How can an antibody grip a mostly β-stranded surface where greasy side chains lie among acids and bases? Covering nonpolar groups is favorable, but a charge stripped of its water needs a new partner. The target posing this problem is the adaptor-binding domain (ABD) of human PI3K catalytic subunit alpha.

Target sequence: MPPRILVECLLPNGMIVTLECLREATLITIKHELFKEARKYPLHQLLQDESSYIFVSVTQEAEREEFFDETRRLCDLRLFQPFLKVIEPV

Starting antibody Fv: VH: EVQLVQSGAEVKKPGSSVKVSCKASGYTFTSYFMHWVRQAPGQGLEWIGEIIALINLTKYNQKFKDRATLTVDKSTSTAYMELSSLRSEDTAVYYCARDSLKTRGGVLDVWGQGTLVTVSS VL: DIQMTQSPSSVSASVGDRVTITCKASQSISKGLAWYQQKPGKSPKLLIYKASTLQSGVPSRFSDSGSGTDFTLTISSLQPEDFATYFCQQDLRYPYTFGGGTKVEIK

Predicted starting complex, target first:
């Protein structure tokens, strides 16, 4: 497995951001880098602070999972593909 | 204006296949998931499956897993649903529907106009 | 699969009436519920999601209450454009499932 992975990130304002992430990066780190990258674009103004959001994705079990434990590492999530969607939790 | 425009009505014989198209416009096609839902005459709504256009990932209702195939063409912003081995009980209006960006999934915020598929001898 | 049971199947009402429609899930879906409106010959239109959030452009006379297994859609003062069939839908678990619908008709 390569040490860095391209991750497709969907933001609730409609932005798609591709990040190059270390396979051992935590979701906290990924979210911080994602919002840092998003600030480069005018649409970022529609976003709340990063603490308002969590990641969701599809796992190898083909279920959608909301990742509330943001200390988990990208390589440990068992994602079907390197794809993360950003949502406000319920 | 966000729109989903579907292909026209079809009349099919039992045992054949149908492929319904859904052309998206007015939004970034790959930012959203696409769903397919059917409604038999006078009946409720039944979820067929979804496709994540960005990564070409599908999930099917187990009822349709062996007969349904969902695909996308990113270059034309078009989603397709193919249903094989048609039976009379497959007579229904078939809808494509866009997933909301605001939830974990399954909330359908824009719907196509529907495609009537009639299966008869 | 999570079964969604809607009641009543139909209701006759007059403009200005308060209308309530119930939806029961066969197991807890927390707040994973959406409501759709469908007029004859038209596709469904999203009204409410997350069991309480109005979709943009939906009038405030529409509201939802409930959590877990029991949910209620309320139209506080029925308008002429509200005569339609209403569907609930759970979005918590695959496969996503819908209620059987409730037709709201002119009395």
């Amino acid at each position: 497995m390569p040490p860095r992975i391209l991750v497709e990130c969907l933001l609730p304002n409609g932005m798609i951001v591709t990040l190059e992430c270390l396979r051992e990066a935590t979701l906290i780190t990924i979210k911080h880098e994602l919002f840092k990258e998003a600030r480069k674009y005018p649409l970022h103004q529609l976003l709340q602070d990063e603490s308002s959001y969590i990641f969701v994705s599809v796992t190898q079990e083909a279920e959608r999972e909301e990742f509330f434990d943001e200390t988990r590492r990208l390589c440990d999530l068992r994602l079907f593909q390197p794809f993360l969607k950003v949502i406000e939790p319920v | 204006e966000v729109q989903l425009v579907q292909s026209g009505a079809e009349v099919k014989k039992p045992g054949s296949s149908v492929k319904v198209s859904c052309k998206a416009s007015g939004y970034t096609f790959t930012s959203y998931f696409m769903h397919w839902v059917r409604q038999a005459p006078g009946q409720g709504l039944e979820w067929i499956g979804e496709i994540i256009a960005l990564i070409n990932l599908t999930k099917y209702n187990q009822k349709f897993k062996d007969r349904a195939t969902l695909t996308v063409d990113k270059s034309t912003s078009t989603a397709y649903m193919e249903l094989s081995s048609l039976r009379s009980e497959d007579t229904a209006v078939y809808y494509c529907a866009r997933d909301s960006l605001k939830t974990r999934g399954g909330v359908l915020d824009v719907w196509g106009q529907g495609t009537l598929v009639t299966v008869s001898s | 699969d999570i079964q969604m049971t809607q009641s009543p199947s139909s209701v006759s009402a007059s403009v200005g009436d308060r209308v309530t429609i119930t939806c029961k899930a066969s197991q807890s879906i927390s707040k994973g519920l959406a409501w759709y409106q469908q007029k004859p010959g038209k596709s469904p239109k999203l009204l409410i999601y997350k069991a309480s959030t109005l979709q943009s452009g939906v009038p405030s006379r529409f509201s939802d209450s409930g959590s877990g297994t029991d949910f209620t859609l309320t139209i506080s003062s029925l308008q002429p454009e509200d005569f339609a069939t209403y569907f609930c839908q759970q979005d918590l678990r695959y496969p996503y499932t819908f209620g059987g619908g409730t037709k709201v008709e002119i009395k």

All structures and outcomes here are computed predictions, plausible but not verified by measurement. H: and L: mark the binder's heavy and light chains, target residues have no prefix, and numbering runs sequentially along each chain. Each mutant is made from and compared with the reference, the best design so far, and its mutations carry forward only if it becomes the new reference.

Problem: H:R104 packs against E66, forms a salt bridge with it, and makes a backbone hydrogen bond to R64. Describe the change in predicted affinity resulting from H:R104K.

Solution: Predicted affinity falls. Lysine keeps the hydrogen bond and touches V56 and E66, but the salt bridge disappears, probably without enough new packing to compensate.

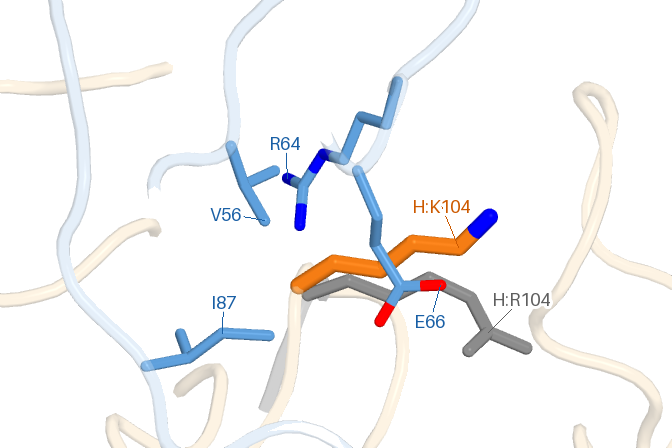
H:R104K, with the old side chain gray, the new one orange, and target residues V56, R64, E66 and I87 blue. Dashes in these pictures mark polar contacts in a single prediction; some don't hold up in repeat predictions, and the text doesn't count them.

Problem: H:K102 grazes I87 and E88, while H:R104 pairs with E66. You are deciding whether to order H:K102R with H:R104K. Is it predicted to bind better or worse than the reference?

Solution: Far worse; predicted binding drops sharply. No reliable pose emerges, so contacts cannot explain why two charge-preserving mutations cost so much.

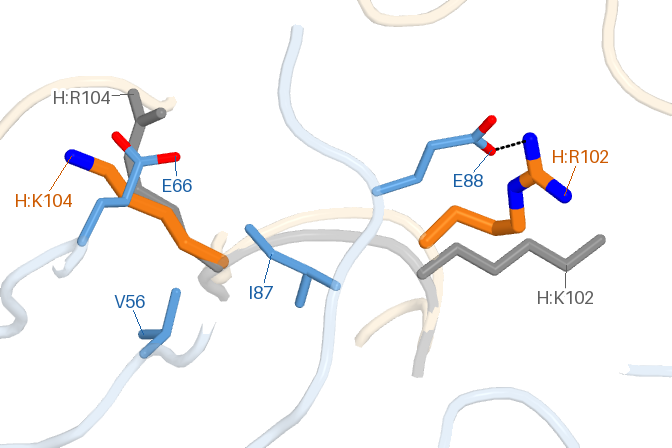
H:K102R and H:R104K with V56, E66, I87 and E88.

Problem: H:S100 makes a backbone hydrogen bond to K85, and H:L101 rests on P12. True or false: H:S100Y with H:L101D would cost some predicted binding.

Solution: True, and the predicted loss is large. The binder cannot be placed with confidence. Added bulk or a charge in place of leucine may disrupt this loop, but neither mutation can be singled out.

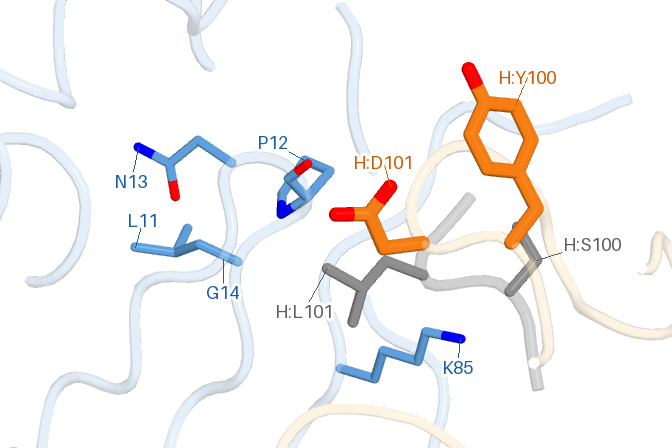
H:S100Y and H:L101D with P12, N13, G14 and K85.

Problem: H:L54, in CDR-H2, lies against F83. Is the H:L54R mutant predicted to be a stronger binder?

Solution: No, it is expected to bind about as well. Arginine still touches F83 and adds a salt bridge to E8. Losses elsewhere, including hydrogen bonds to the G14 and A62 backbones, may offset the gain.

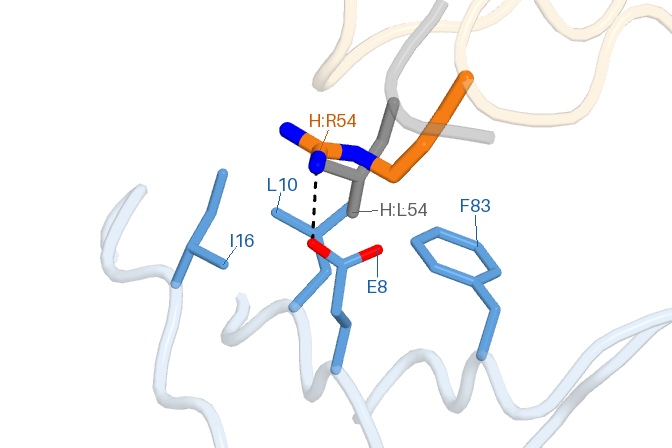
H:L54R with E8, L10, I16 and F83.

Problem: H:F33, in CDR-H1, contacts R64 and F83. Is H:F33W worth making?

Solution: Not for binding; little change is expected. Tryptophan also reaches K85, but H:R104 loses its salt bridge to E66, suggesting an even trade.

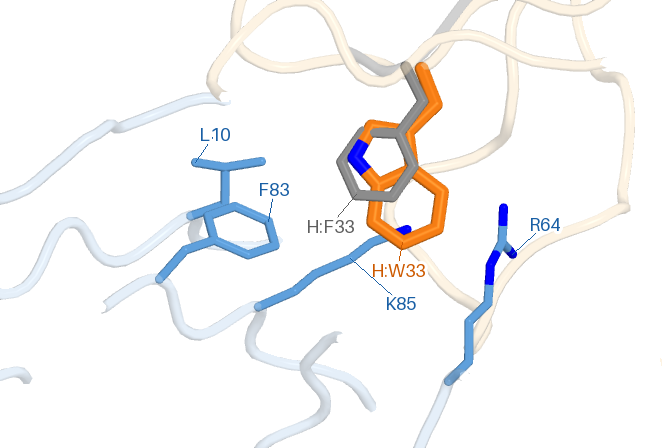
H:F33W with L10, R64, F83 and K85.

Problem: H:L57, in CDR-H2, sits against V58 and F80. How does predicted affinity respond to H:L57W?

Solution: Predicted affinity rises, and this mutant becomes the reference. Tryptophan keeps both contacts and adds A62, so its broad ring probably covers this nonpolar patch more fully. Elsewhere, H:D99 gains a salt bridge to K85.

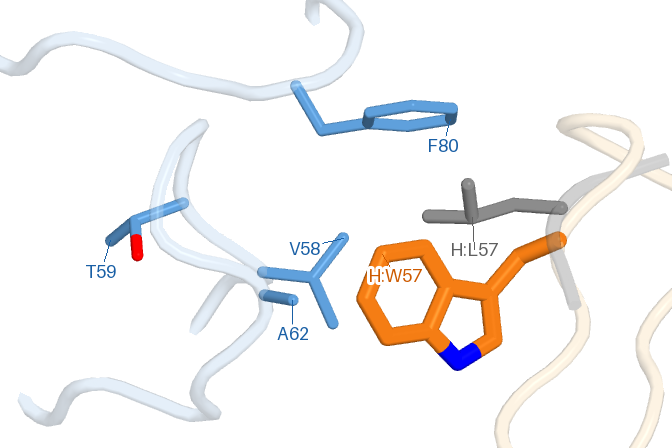
H:L57W with V58, T59, A62 and F80.

Problem: In CDR-H3, H:D99 forms salt bridges with R64 and K85, while H:R104 touches V56, hydrogen-bonds to R64 and pairs with E66. Before ordering H:D99E with H:R104F, should you expect better or worse binding?

Solution: Far better binding is predicted, and both mutations enter the reference. Glutamate keeps both salt bridges. Phenylalanine gives up E66 and lies across V56, S57, R64 and K85, while L:Y96 gains a hydrogen bond to R64. The ring may suit the hydrocarbon stems of those basic residues, though this mutant cannot divide the credit between its mutations.

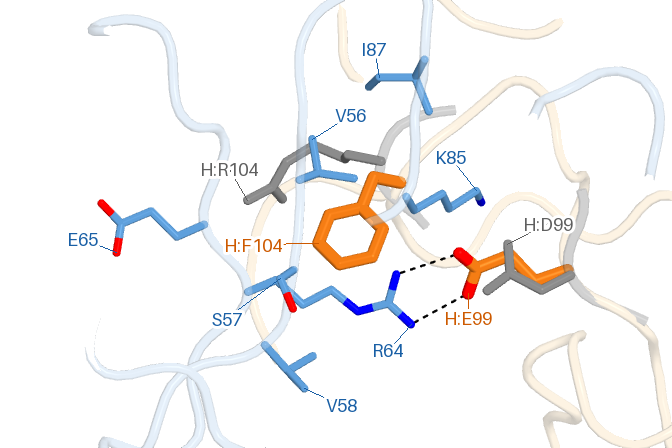
H:D99E and H:R104F with V56, S57, R64 and K85.

Problem: H:T103 makes a backbone hydrogen bond to K85. True or false: H:T103Q would weaken predicted binding.

Solution: True, much of the predicted binding is lost. The hydrogen bond survives, but H:F104 loses S57 and K85, and L:K50 loses its bond to the E88 backbone. Short, branched threonine may hold the loop in a shape that seats its neighbor.

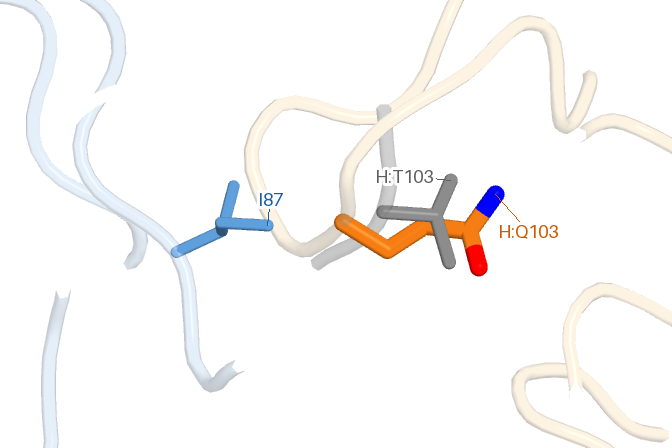
H:T103Q with I87.

Problem: H:K102 only brushes I87. Does H:K102V give a stronger binder in the model?

Solution: No, predicted binding stays about level. Valine merely skims P12 and I87, so neither side chain seems to contribute much directly.

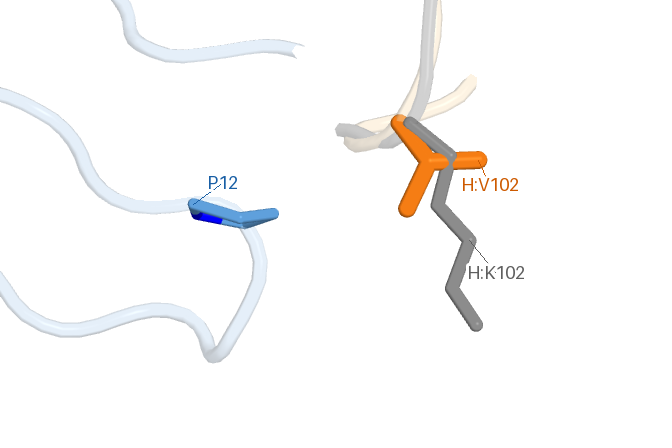
H:K102V with P12.

Problem: H:T28, in CDR-H1, has only glancing contact with I16. You are thinking about H:T28W. Worth it?

Solution: Not for affinity, which is expected to stay much the same. Tryptophan finds no lasting contact, probably because this position lies at the rim of the interface.

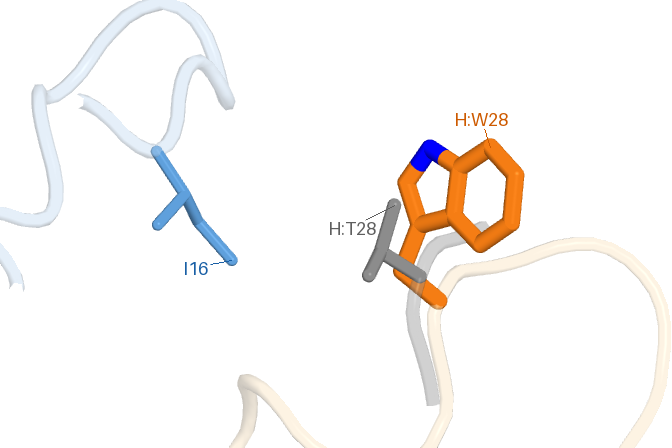
H:T28W with I16.

Problem: H:F104 covers V56, S57, R64 and K85. Describe what H:F104D does to predicted affinity.

Solution: Predicted affinity falls. Aspartate forms a salt bridge with R64 but sits close to the negative E66. Repulsion and the loss of aromatic packing likely outweigh the new ion pair.

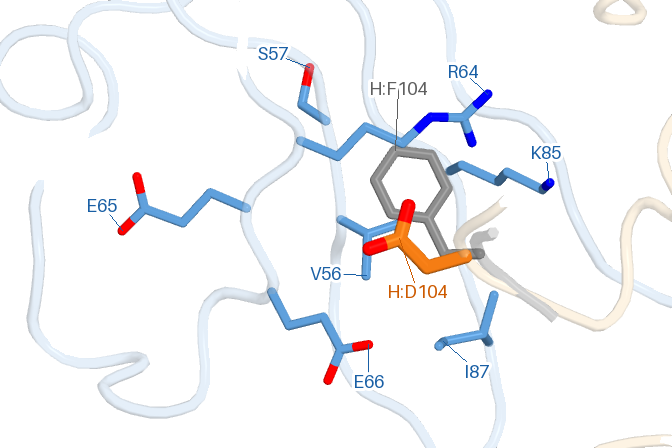
H:F104D with V56, S57, R64, E66 and K85.

Problem: H:I52, in CDR-H2, has no persistent target contact in the reference. If you order H:I52F, is binding expected to be better or worse?

Solution: Slightly better; predicted binding edges up, and this mutant becomes the reference. Phenylalanine reaches F83, and contact between the two rings plausibly supplies the small gain.

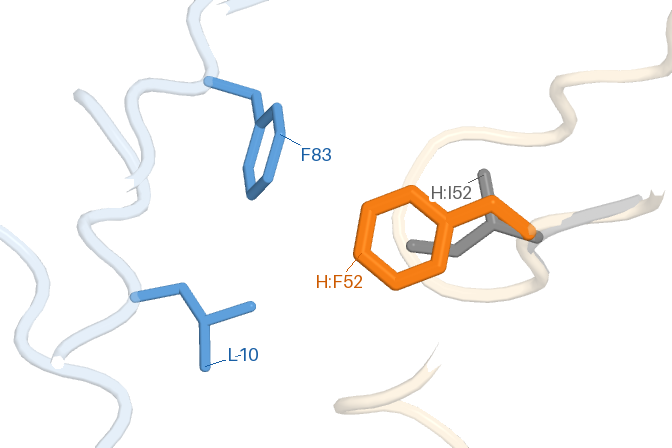
H:I52F with L10 and F83.

Problem: L:K31, in CDR-L1, leans on V90. True or false: L:K31L would sacrifice some predicted binding.

Solution: True; the computed loss is large. Leucine still touches V90, so the local contact does not explain it. Heavy-chain contacts shift, with H:L54 leaving F83 and H:L101 losing both L10 and its backbone bond to K85.

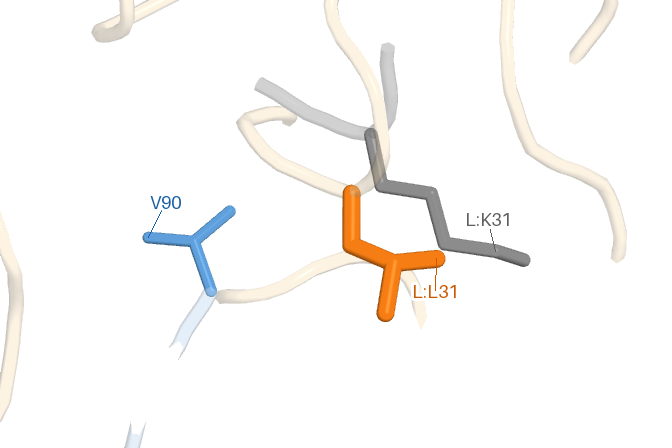
L:K31L with V90.

Problem: L:K31E reverses the charge of the same lysine beside V90. Is this mutant predicted to bind more strongly?

Solution: No, it is predicted to be far weaker. Glutamate keeps V90, yet the same heavy-chain contacts disappear. Both replacements remove a positive charge, which may help orient the binder, although the lysine shows no salt bridge.

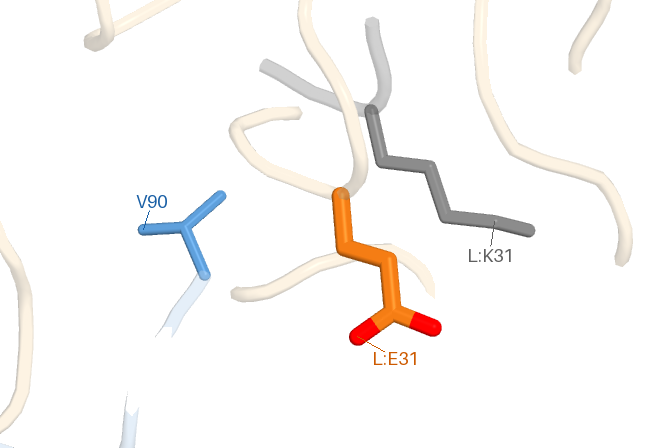
L:K31E with V90.

Problem: H:W57 contacts V58, A62 and F80, and H:F104 now spans V56, S57, R64, K85 and I87. Is H:W57L with H:F104R, restoring both starting residues, worth trying?

Solution: Probably not; binding is predicted to fall. Leucine loses A62, while arginine regains the E66 salt bridge but covers less of the strands. Reduced packing is the likely cause, with each mutation's share unknown.

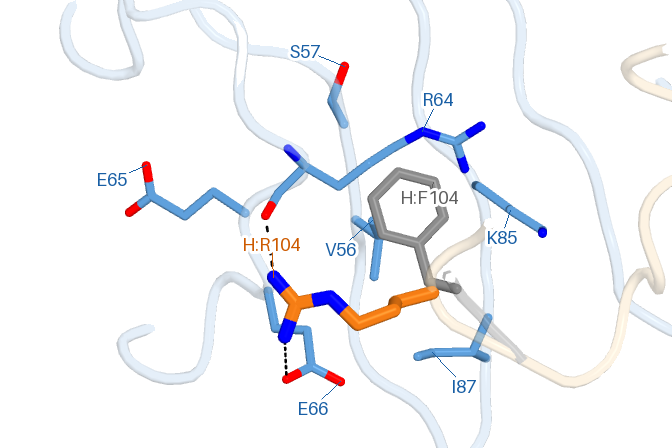
H:F104R with V56, S57, R64, E66, K85 and I87.

The best design overall carries H:I52F, H:L57W, H:D99E and H:R104F. It has a confidently modelled interface and is predicted to bind far better than the starting antibody.

Final sequence: VH: EVQLVQSGAEVKKPGSSVKVSCKASGYTFTSYFMHWVRQAPGQGLEWIGEIFALINWTKYNQKFKDRATLTVDKSTSTAYMELSSLRSEDTAVYYCARESLKTFGGVLDVWGQGTLVTVSS VL: DIQMTQSPSSVSASVGDRVTITCKASQSISKGLAWYQQKPGKSPKLLIYKASTLQSGVPSRFSDSGSGTDFTLTISSLQPEDFATYFCQQDLRYPYTFGGGTKVEIK

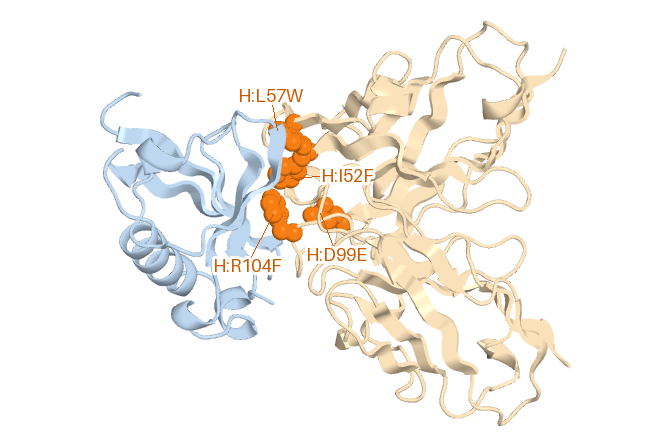
The final complex, with the target pale blue, the binder pale orange, and side chains that differ from the start as orange spheres.

For this target, the predictions favor aromatic side chains where they can reach the strands: tryptophan at H:57 over V58, A62 and F80, phenylalanine at H:104 across V56, R64 and K85, and, more modestly, phenylalanine at H:52 against F83. Around these rings, the favored design gives R64 acidic partners in H:E50 and H:E99 and hydrogen bonds from L:Y94 and L:Y96, while the CDR-H3 backbone holds K85.

The predictions also favor keeping threonine at H:103 and lysine at L:31. They argue against aspartate or lysine at H:104 and against combining H:S100Y with H:L101D, and they offer no reward for extra bulk at H:28 or H:33, or for a new salt bridge from H:54.